# Mutating a helical minibinder against a Hymenobacter response regulator

The target is a response regulator from Hymenobacter, possibly just one domain of the protein.

Target sequence: MPTSFAPLMNSIGTSTAAALPQLACVVVDDNEMNRLMLEHYVSITDGLVLAGSFADGVTCLNYFRNGGTADILLLDISMPELTGLDLVRILPEPTPAVVLVTSHRDYAVDAFELRVSDYLVKPLDYARFIRTVDRIRSERTAHAPKSWARPCSEPMAMPCF

The binder is an 89-residue minibinder that meets it with two helices.

Starting binder sequence: SRRRRRRDRDERRRRRRREERLERFLRQNQEFIEDLQRRARKILERSRRSGGGRRSRRDRRRLREYNEIARRFQRSTRRLRRQLARLRQ

Folding the sequences together gives this model.
């Protein structure tokens, strides 16, 4: 959580004041607790809808291959069998905005090369989650979509929970 | 002045909307904390019936994870409640 009132209030306020386009979110994380936390963040954020929640990359891939869609993919890297980075490489078009959520900082170069929308280090607080969502919305409303969006825009040492 | 009174009314409306949104957010977080605590109690009950061993060690790790996340949300909720109280003053 943020250390001040204003950033959280601004995020909540913008979600309810405008007719925000609904963004479909898919969560993929093999850790049950992390999945539940991300599901909760999606559920409390106006303008987001949880379209799917998966414990592994193979099940997630099958969702997309069977016609499933998402606007935002919240994706853990370190999963057995099919890693989050492997999954990003093989997602069918059109691809969602990918947000990597991981316990490790070591994959930031890989994430940049894959042009993911953001790279978030666990434990993830709500204020950081909302800033990512707001940035993705901003990029979608820009006329010239930008792959240059900064995937690691925040210091990794400060969870604001 | 008419313009001053309109500005004052708009400010009061914005404050009430902020308060309502924060109250909803706090309520939803409290419900999530309670859900985490229910899940932790189920793990504890299962672990006590199973005795020792590797399954019990896994359940103890899961229990610690649920409790830590619940404590994090409890601390955050308390901080935000204090901020809401200040906003109402």
């Amino acid at each position: 959580m943020p250390t001040s009132f204003a950033p959280l209030m601004n995020s909540i306020g913008t979600s309810t004041a405008a007719a925000l386009p609904q963004l479909a979110c898919v969560v993929v994380d093999d850790n049950e607790m992390n999945r539940l936390m991300l599901e909760h963040y999606v559920s409390i954020t106006d303008g987001l809808v949880l379209a799917g929640s998966f414990a592994d990359g193979v099940t997630c891939l099958n969702y997309f291959r069977n016609g499933g869609t998402a606007d935002i993919l919240l994706l853990d890297i370190s999963m057995p069998e099919l890693t989050g980075l492997d999954l990003v490489r093989i997602l069918p078009e059109p691809t969602p905005a990918v947000v990597l959520v991981t316990s490790h900082r070591d994959y930031a170069v890989d994430a940049f090369e894959l042009r993911v929308s953001d790279y978030l280090v666990k434990p993830l607080d709500y204020a950081r989650f909302i800033r990512t969502v707001d940035r993705i919305r901003s990029e979608r409303t820009a006329h010239a979509p930008k792959s240059w969006a900064r995937p690691c825009s925040e210091p990794m040492a400060m969870p604001c929970f | 002045s008419r313009r001053r009174r309109r500005r004052d009314r708009d400010e009061r409306r914005r404050r009430r909307r902020r308060e309502e949104r924060l109250e909803r957010f706090l309520r939803q977080n409290q419900e999530f904390i309670e859900d985490l605590q229910r899940r932790a109690r189920k793990i504890l009950e299962r672990s006590r019936r199973s005795g020792g061993g590797r399954r019990s060690r896994r359940d103890r790790r899961r229990l610690r994870e649920y409790n830590e996340i619940a404590r994090r949300f409890q601390r955050s909720t308390r901080r935000l409640r204090r901020q809401l109280a200040r906003l109402r003053q």

The site combines nonpolar helical residues of the target, including L8, M9, M33, L36, M37 and I44, with polar ones such as E32 and H40, bordered by loops. All structures and binding effects here are computed, not measured. Each variant is made from, and compared with, the best design so far, called the working design.

## Variant 1: R18Q/F25Y

Q: Would R18Q/F25Y be a gain or a loss for binding?

A: A large predicted loss. In the binder's first helix, R18 has no steady contact, while F25 lies against target L8, I12, I44 and Y126. The variant cannot be placed confidently on the target. Tyrosine's hydroxyl may suit that greasy patch poorly, but the two mutations cannot be judged separately.

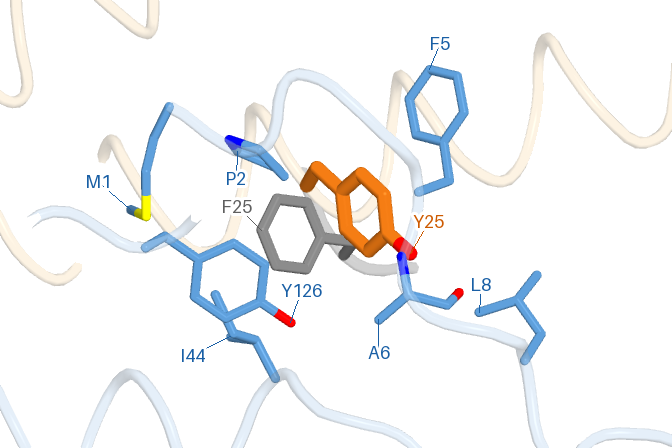
F25Y near target L8, I44 and Y126, with the old side chain in gray, the new one in orange and target residues in blue. Dashes in these pictures mark polar contacts in a single prediction; a bond that most other predictions lack is treated as absent in the text.

## Variant 2: R18A/Q83E

Q: What is the call on R18A/Q83E: keep, cut or indifferent?

A: Keep; predicted binding improves. Neither original residue has a steady contact. Now A18 grazes target M9, and E83, in the second helix, rests on target F5. Binder R21 also gains contact with target T14, and binder E65 hydrogen-bonds to target N31. Trimming this arginine-rich binder's positive charge may help, though neither mutation can take sole credit. Both enter the working design.

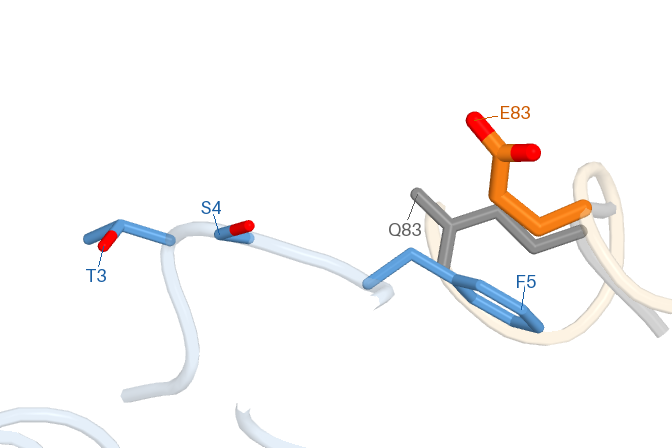
Q83E beside target T3, S4 and F5.

## Variant 3: S76M

Q: If S76M is introduced, what happens to binding?

A: Predicted binding decreases. Neither serine nor methionine at this second-helix position touches the target steadily. The binder shifts, its R72 reaching target P123 while its R21 leaves target T14. The longer side chain seems to disturb the fit without finding a partner.

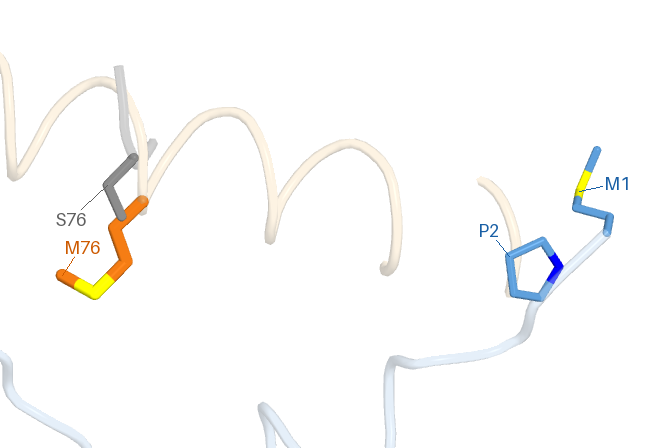
S76M near target M1 and P2.

## Variant 4: R72W

Q: Does R72W strengthen the binder's hold on the target?

A: No, predicted binding stays roughly where it was. In the second helix, R72 hydrogen-bonds to the backbone of target L124. Tryptophan instead lies against target L124 and D125, and binder L80 gains contact with target F5. The new packing may simply offset the lost bond. R72 stays.

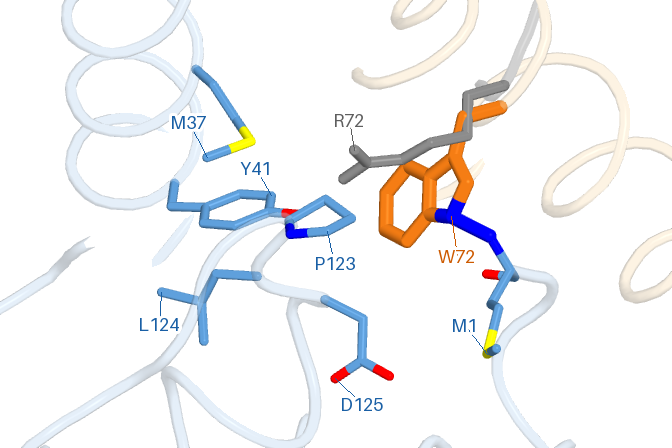
R72W beside target P123, L124 and D125.

## Variant 5: R21L

Q: Does the R21L variant bind less or more avidly than the working design?

A: Far less avidly, by prediction. R21, in the first helix, rests against target T14, and with leucine no reliable binding pose emerges. Arginine's reach and polar tip may suit this loop, though so modest a contact hardly explains the size of the drop.

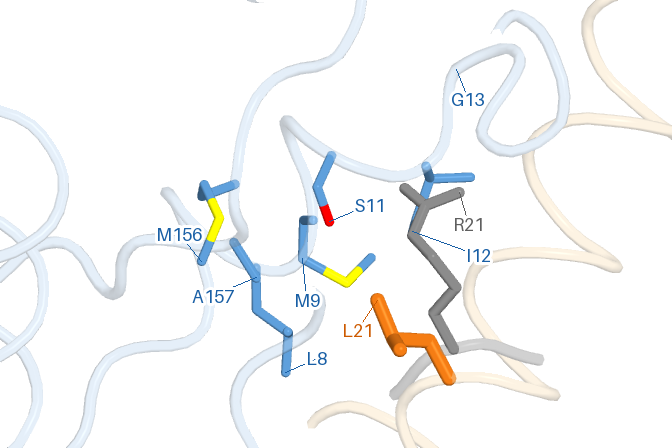
R21L near target S11, I12 and G13.

## Variant 6: L36W

Q: Does L36W improve recognition of the target?

A: No, predicted recognition worsens. L36, in the first helix, sits against target M33. Tryptophan keeps that contact, hydrogen-bonds to the same residue's backbone and reaches target M37, but the binder moves. Despite new packing by binder R39 and I69, the salt bridge from binder R62 to target E32 goes, as do the links from binder E65 to target N31 and binder F25 to target Y126. The bulky ring apparently gains locally at its neighbors' expense.

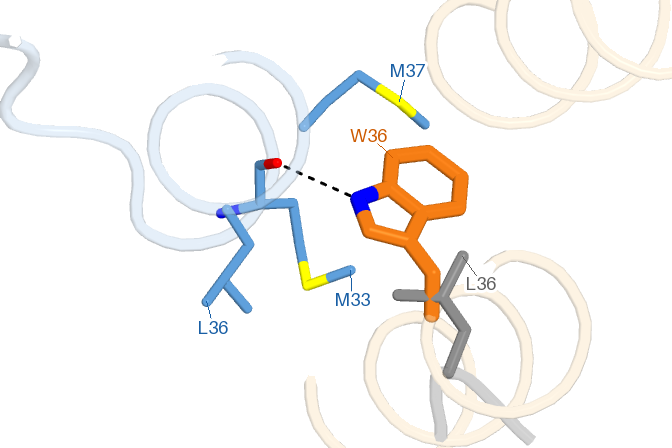
L36W among target M33, L36 and M37.

## Variant 7: L80Q

Q: Is L80Q a gain or a loss for binding?

A: A large computed loss. L80, in the second helix, contacts target L8, whereas glutamine lies against target F5. Binder R72 gains target P123, but binder R21, Y66 and L87 lose target T14, L36 and F5, respectively. A polar amide is probably a poor substitute for leucine among these nonpolar side chains.

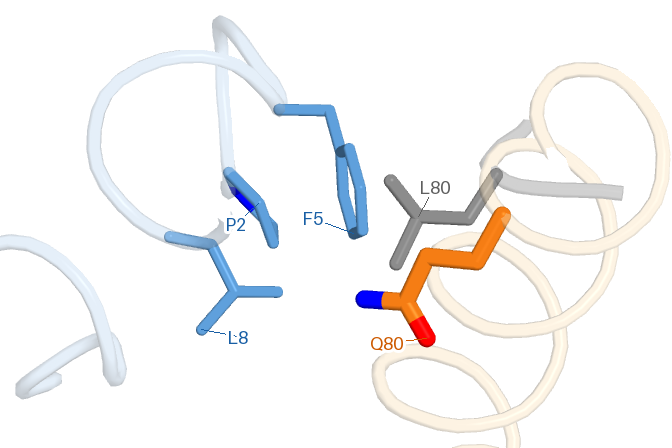
L80Q beside target P2, F5 and L8.

## Variant 8: F32S

Q: Keep, cut or indifferent on F32S?

A: Cut; predicted binding worsens sharply. The ring of F32, in the first helix, covers target L36 and H40. With serine, the modelled complex becomes uncertain. A small polar side chain presumably leaves bare the surface that the ring buried.

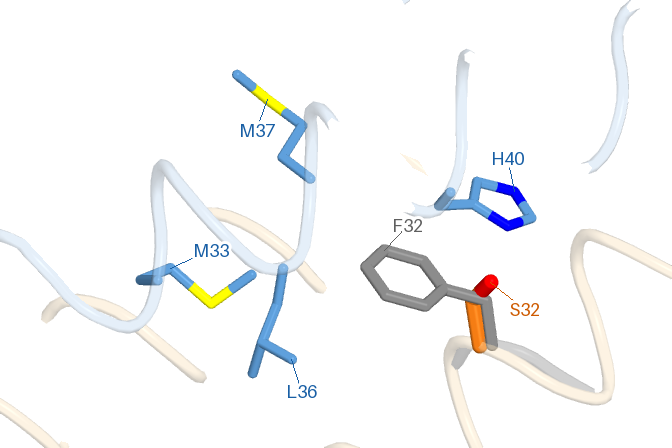
F32S near target L36, M37 and H40, with the variant laid onto the earlier design's pose.

## Variant 9: R14I/F25L

Q: What happens to binding with R14I/F25L?

A: Predicted binding falls steeply. R14, in the first helix, has no steady contact, while binder F25 lies against target L8, I12, I44 and Y126. The variant finds no dependable pose. Leucine preserves nonpolar character but changes shape; either that or the isoleucine at 14 could be responsible.

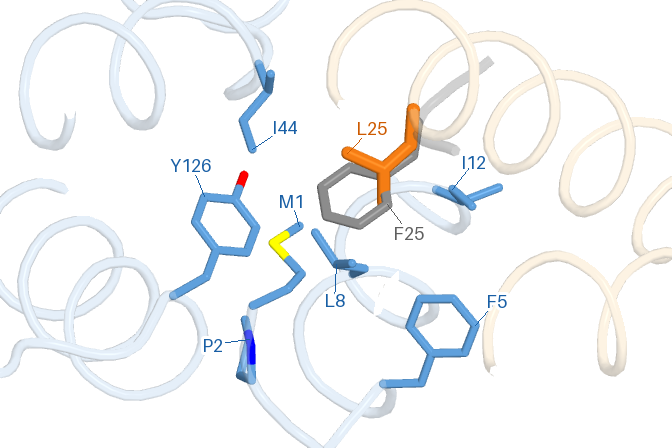
F25L near target L8, I12, I44 and Y126.

## Variant 10: F25V

Q: Does F25V tighten the binder's hold?

A: Yes, it greatly strengthens predicted binding. Of phenylalanine's partners, target L8, I12, I44 and Y126, valine keeps only L8. The binder shifts, and its R21, L80 and E83 give up target T14, L8 and F5, respectively.

These lost contacts do not explain the gain. One possibility is that compact, branched valine lets the helix seat better than the longer phenylalanine, tyrosine or leucine, although the last two were tried only alongside other mutations. F25V joins R18A/Q83E in the working design.

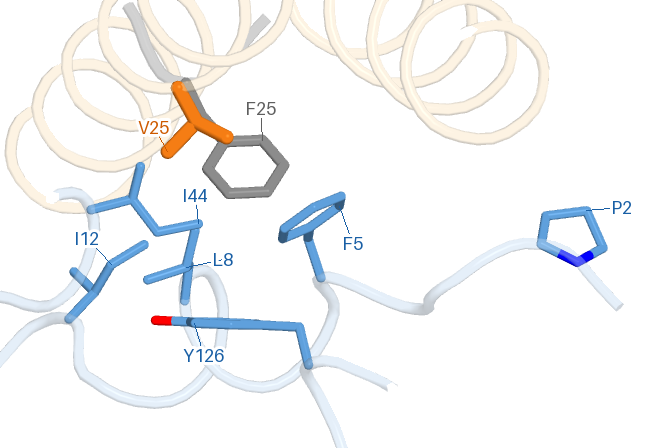
F25V near target L8, I12, I44 and Y126.

## Variant 11: R21A/E65Q

Q: Does R21A/E65Q bind less or more avidly than the working design?

A: It is expected to bind far less avidly. Binder R21 now rests on target I12, and E65, in the second helix, hydrogen-bonds to target N31. The variant has no convincing pose. Alanine removes arginine's reach and glutamine removes glutamate's charge, and either change could matter.

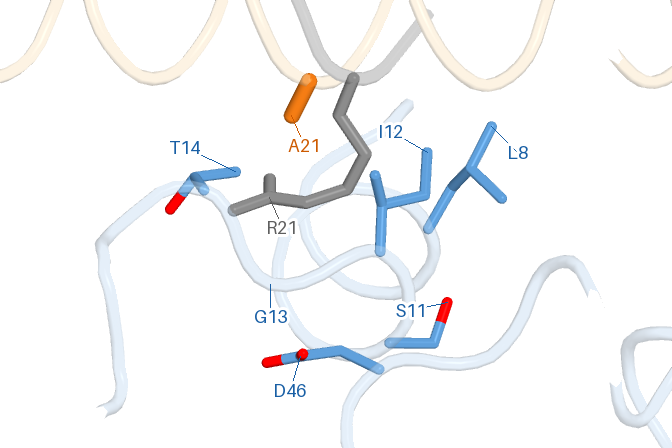
R21A near target S11, I12 and T14.

## Variant 12: R72W

Q: With V25 in place, does R72W improve recognition?

A: No, predicted recognition becomes much worse. Binder R72 now only brushes target M1, P123, L124 and D125, and tryptophan settles on D125 alone. These contacts do little to explain the drop. The same mutation was neutral with F25, so the shifted pose may accommodate a rigid ring less well than a flexible arginine.

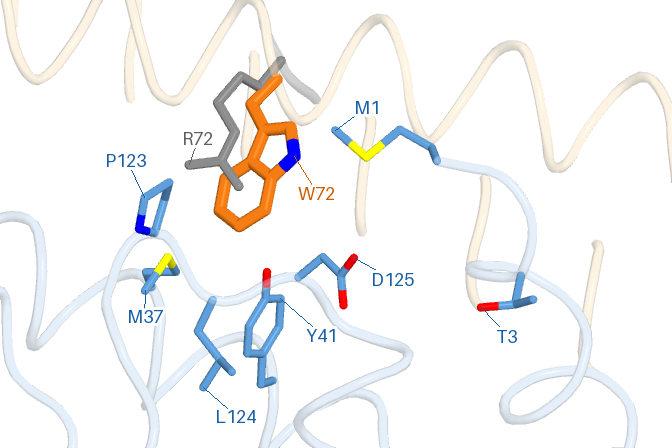
R72W near target M1, P123, L124 and D125.

## Variant 13: Q28H

Q: Would binding gain or lose from Q28H?

A: It would lose heavily, by prediction. Q28, in the first helix, hydrogen-bonds to the backbone of target S43 and leans on target I44. Histidine keeps the packing but loses the bond, probably because its shorter, stiffer side chain cannot place a donor where glutamine does.

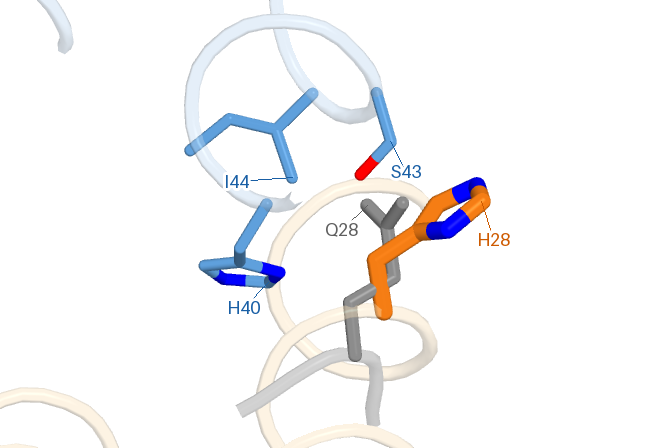
Q28H beside target H40, S43 and I44.

## Variant 14: E65K

Q: How should E65K be called: keep, cut or indifferent?

A: Cut; computed binding is far worse. Binder E65 hydrogen-bonds to target N31, and with lysine no pose can be trusted. Lysine cannot accept a hydrogen bond, and it reverses the charge. A preference for carboxylate here would also fit the result of R21A/E65Q.

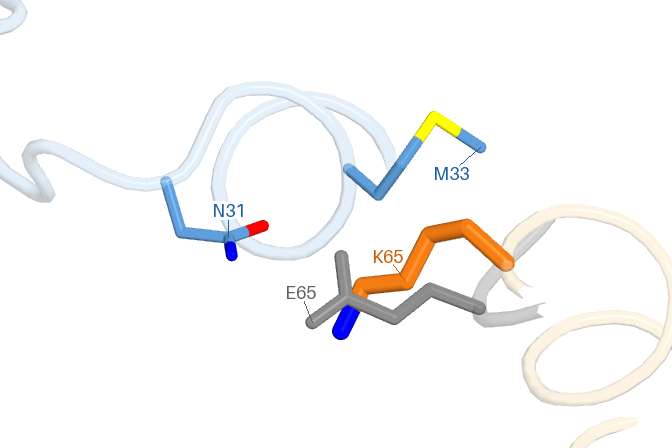
E65K near target N31 and M33.

## Variant 15: N29H

Q: Suppose N29H is introduced. What happens to binding?

A: Predicted binding decreases sharply. N29, in the first helix, hydrogen-bonds to target H40. With histidine, the binder's placement becomes uncertain. Histidine can also form hydrogen bonds, so the difficulty may be fitting its larger ring into asparagine's space.

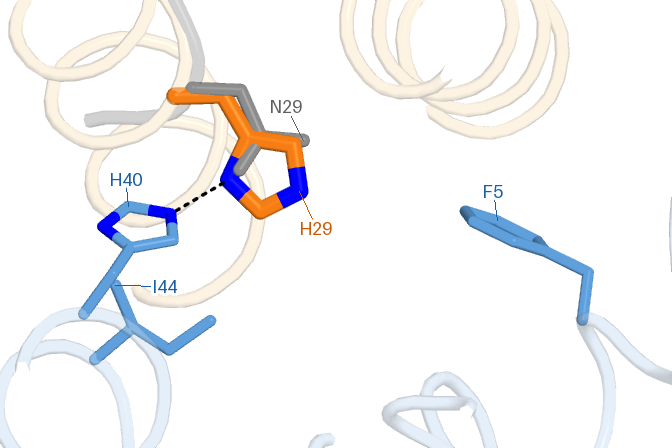
N29H near target F5, H40 and I44.

## Variant 16: Y66H

Q: Does Y66H give the binder a stronger hold?

A: No, predicted binding gets much weaker. Y66, in the second helix, lies against target M33 and hydrogen-bonds to target E32. Histidine retains the M33 contact, but the bond disappears and the binder shifts. Tyrosine seems to have the length to serve both partners.

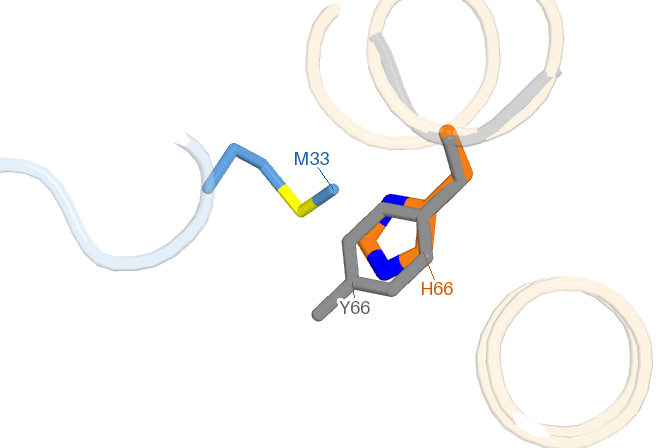
Y66H beside target M33, with the old binder laid onto the new pose.

## Variant 17: Q28H/E65K

Q: Is Q28H/E65K a less or more avid binder than the working design?

A: Far less avid, as modelled. The pair replaces the binder residues that hydrogen-bond to the target's S43 backbone and N31, and no credible pose results. Each mutation is costly alone, and neither rescues the other.

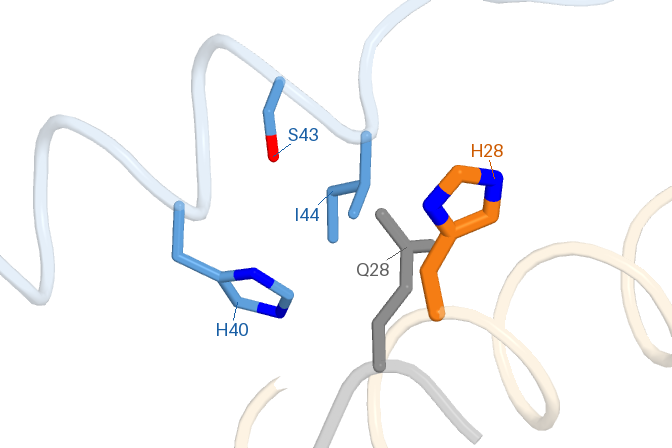
Q28H near target H40, S43 and I44.

## Variant 18: N29H/R72W

Q: Does N29H/R72W confer better recognition?

A: No, predicted recognition worsens. Binder H29 preserves the hydrogen bond to target H40 and adds contact with target Y126. Binder W72 lies across target Y41, P123, L124 and D125, where arginine made only glancing contacts. The binder shifts, bringing its V25 against target Y126.

The loss is milder than for either mutation alone in this background, perhaps because the new pose partly accommodates both rings. The added contacts do not explain why it still trails the working design.

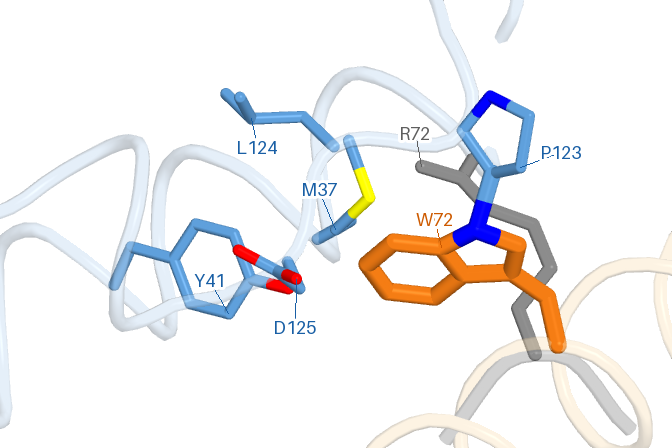
R72W beside target Y41, P123, L124 and D125, with the old binder laid onto the new pose.

## The final design: R18A/F25V/Q83E

The best design overall is variant 10. Its interface is confidently modelled, and it is predicted to bind far better than the starting design.

Final binder sequence: SRRRRRRDRDERRRRRRAEERLERVLRQNQEFIEDLQRRARKILERSRRSGGGRRSRRDRRRLREYNEIARRFQRSTRRLRRELARLRQ

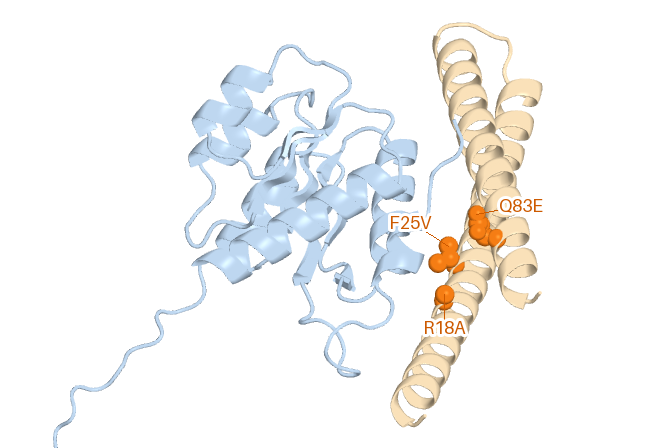
The whole final complex, with the target in pale blue, the binder in pale orange and the side chains changed by R18A/F25V/Q83E as orange spheres.

## What this target wants from a binder

The predictions favor a nonpolar center. Binder F32 and F73 lay aromatic rings on target M37 and H40, while binder L36 and I69 cover target M33. Nearby, they favor a compact valine at binder position 25, against target L8, and leucine at 80, against target F5. F73 and I69 were never mutated, so their roles rest on modelled contacts alone.

Around that center, they favor polar side chains of the right length and charge: binder Q28 for the target's S43 backbone, N29 for target H40, E65 for target N31 and Y66 for target E32. Binder R39 and R62, both untested, form salt bridges to that same glutamate. Arginine is also preferred at binder positions 21 and, with V25 present, 72. A18 and E83 are supported only as a pair, and E83 ends with no steady contact.

The predictions disfavor polar replacements at binder positions 32 and 80, histidine at 28, 29 or 66, lysine at 65, and added bulk at 36 or 76. They favor fit over sheer contact: tryptophan at 36 touches more of the target and fares worse, while valine at 25 touches less and fares far better.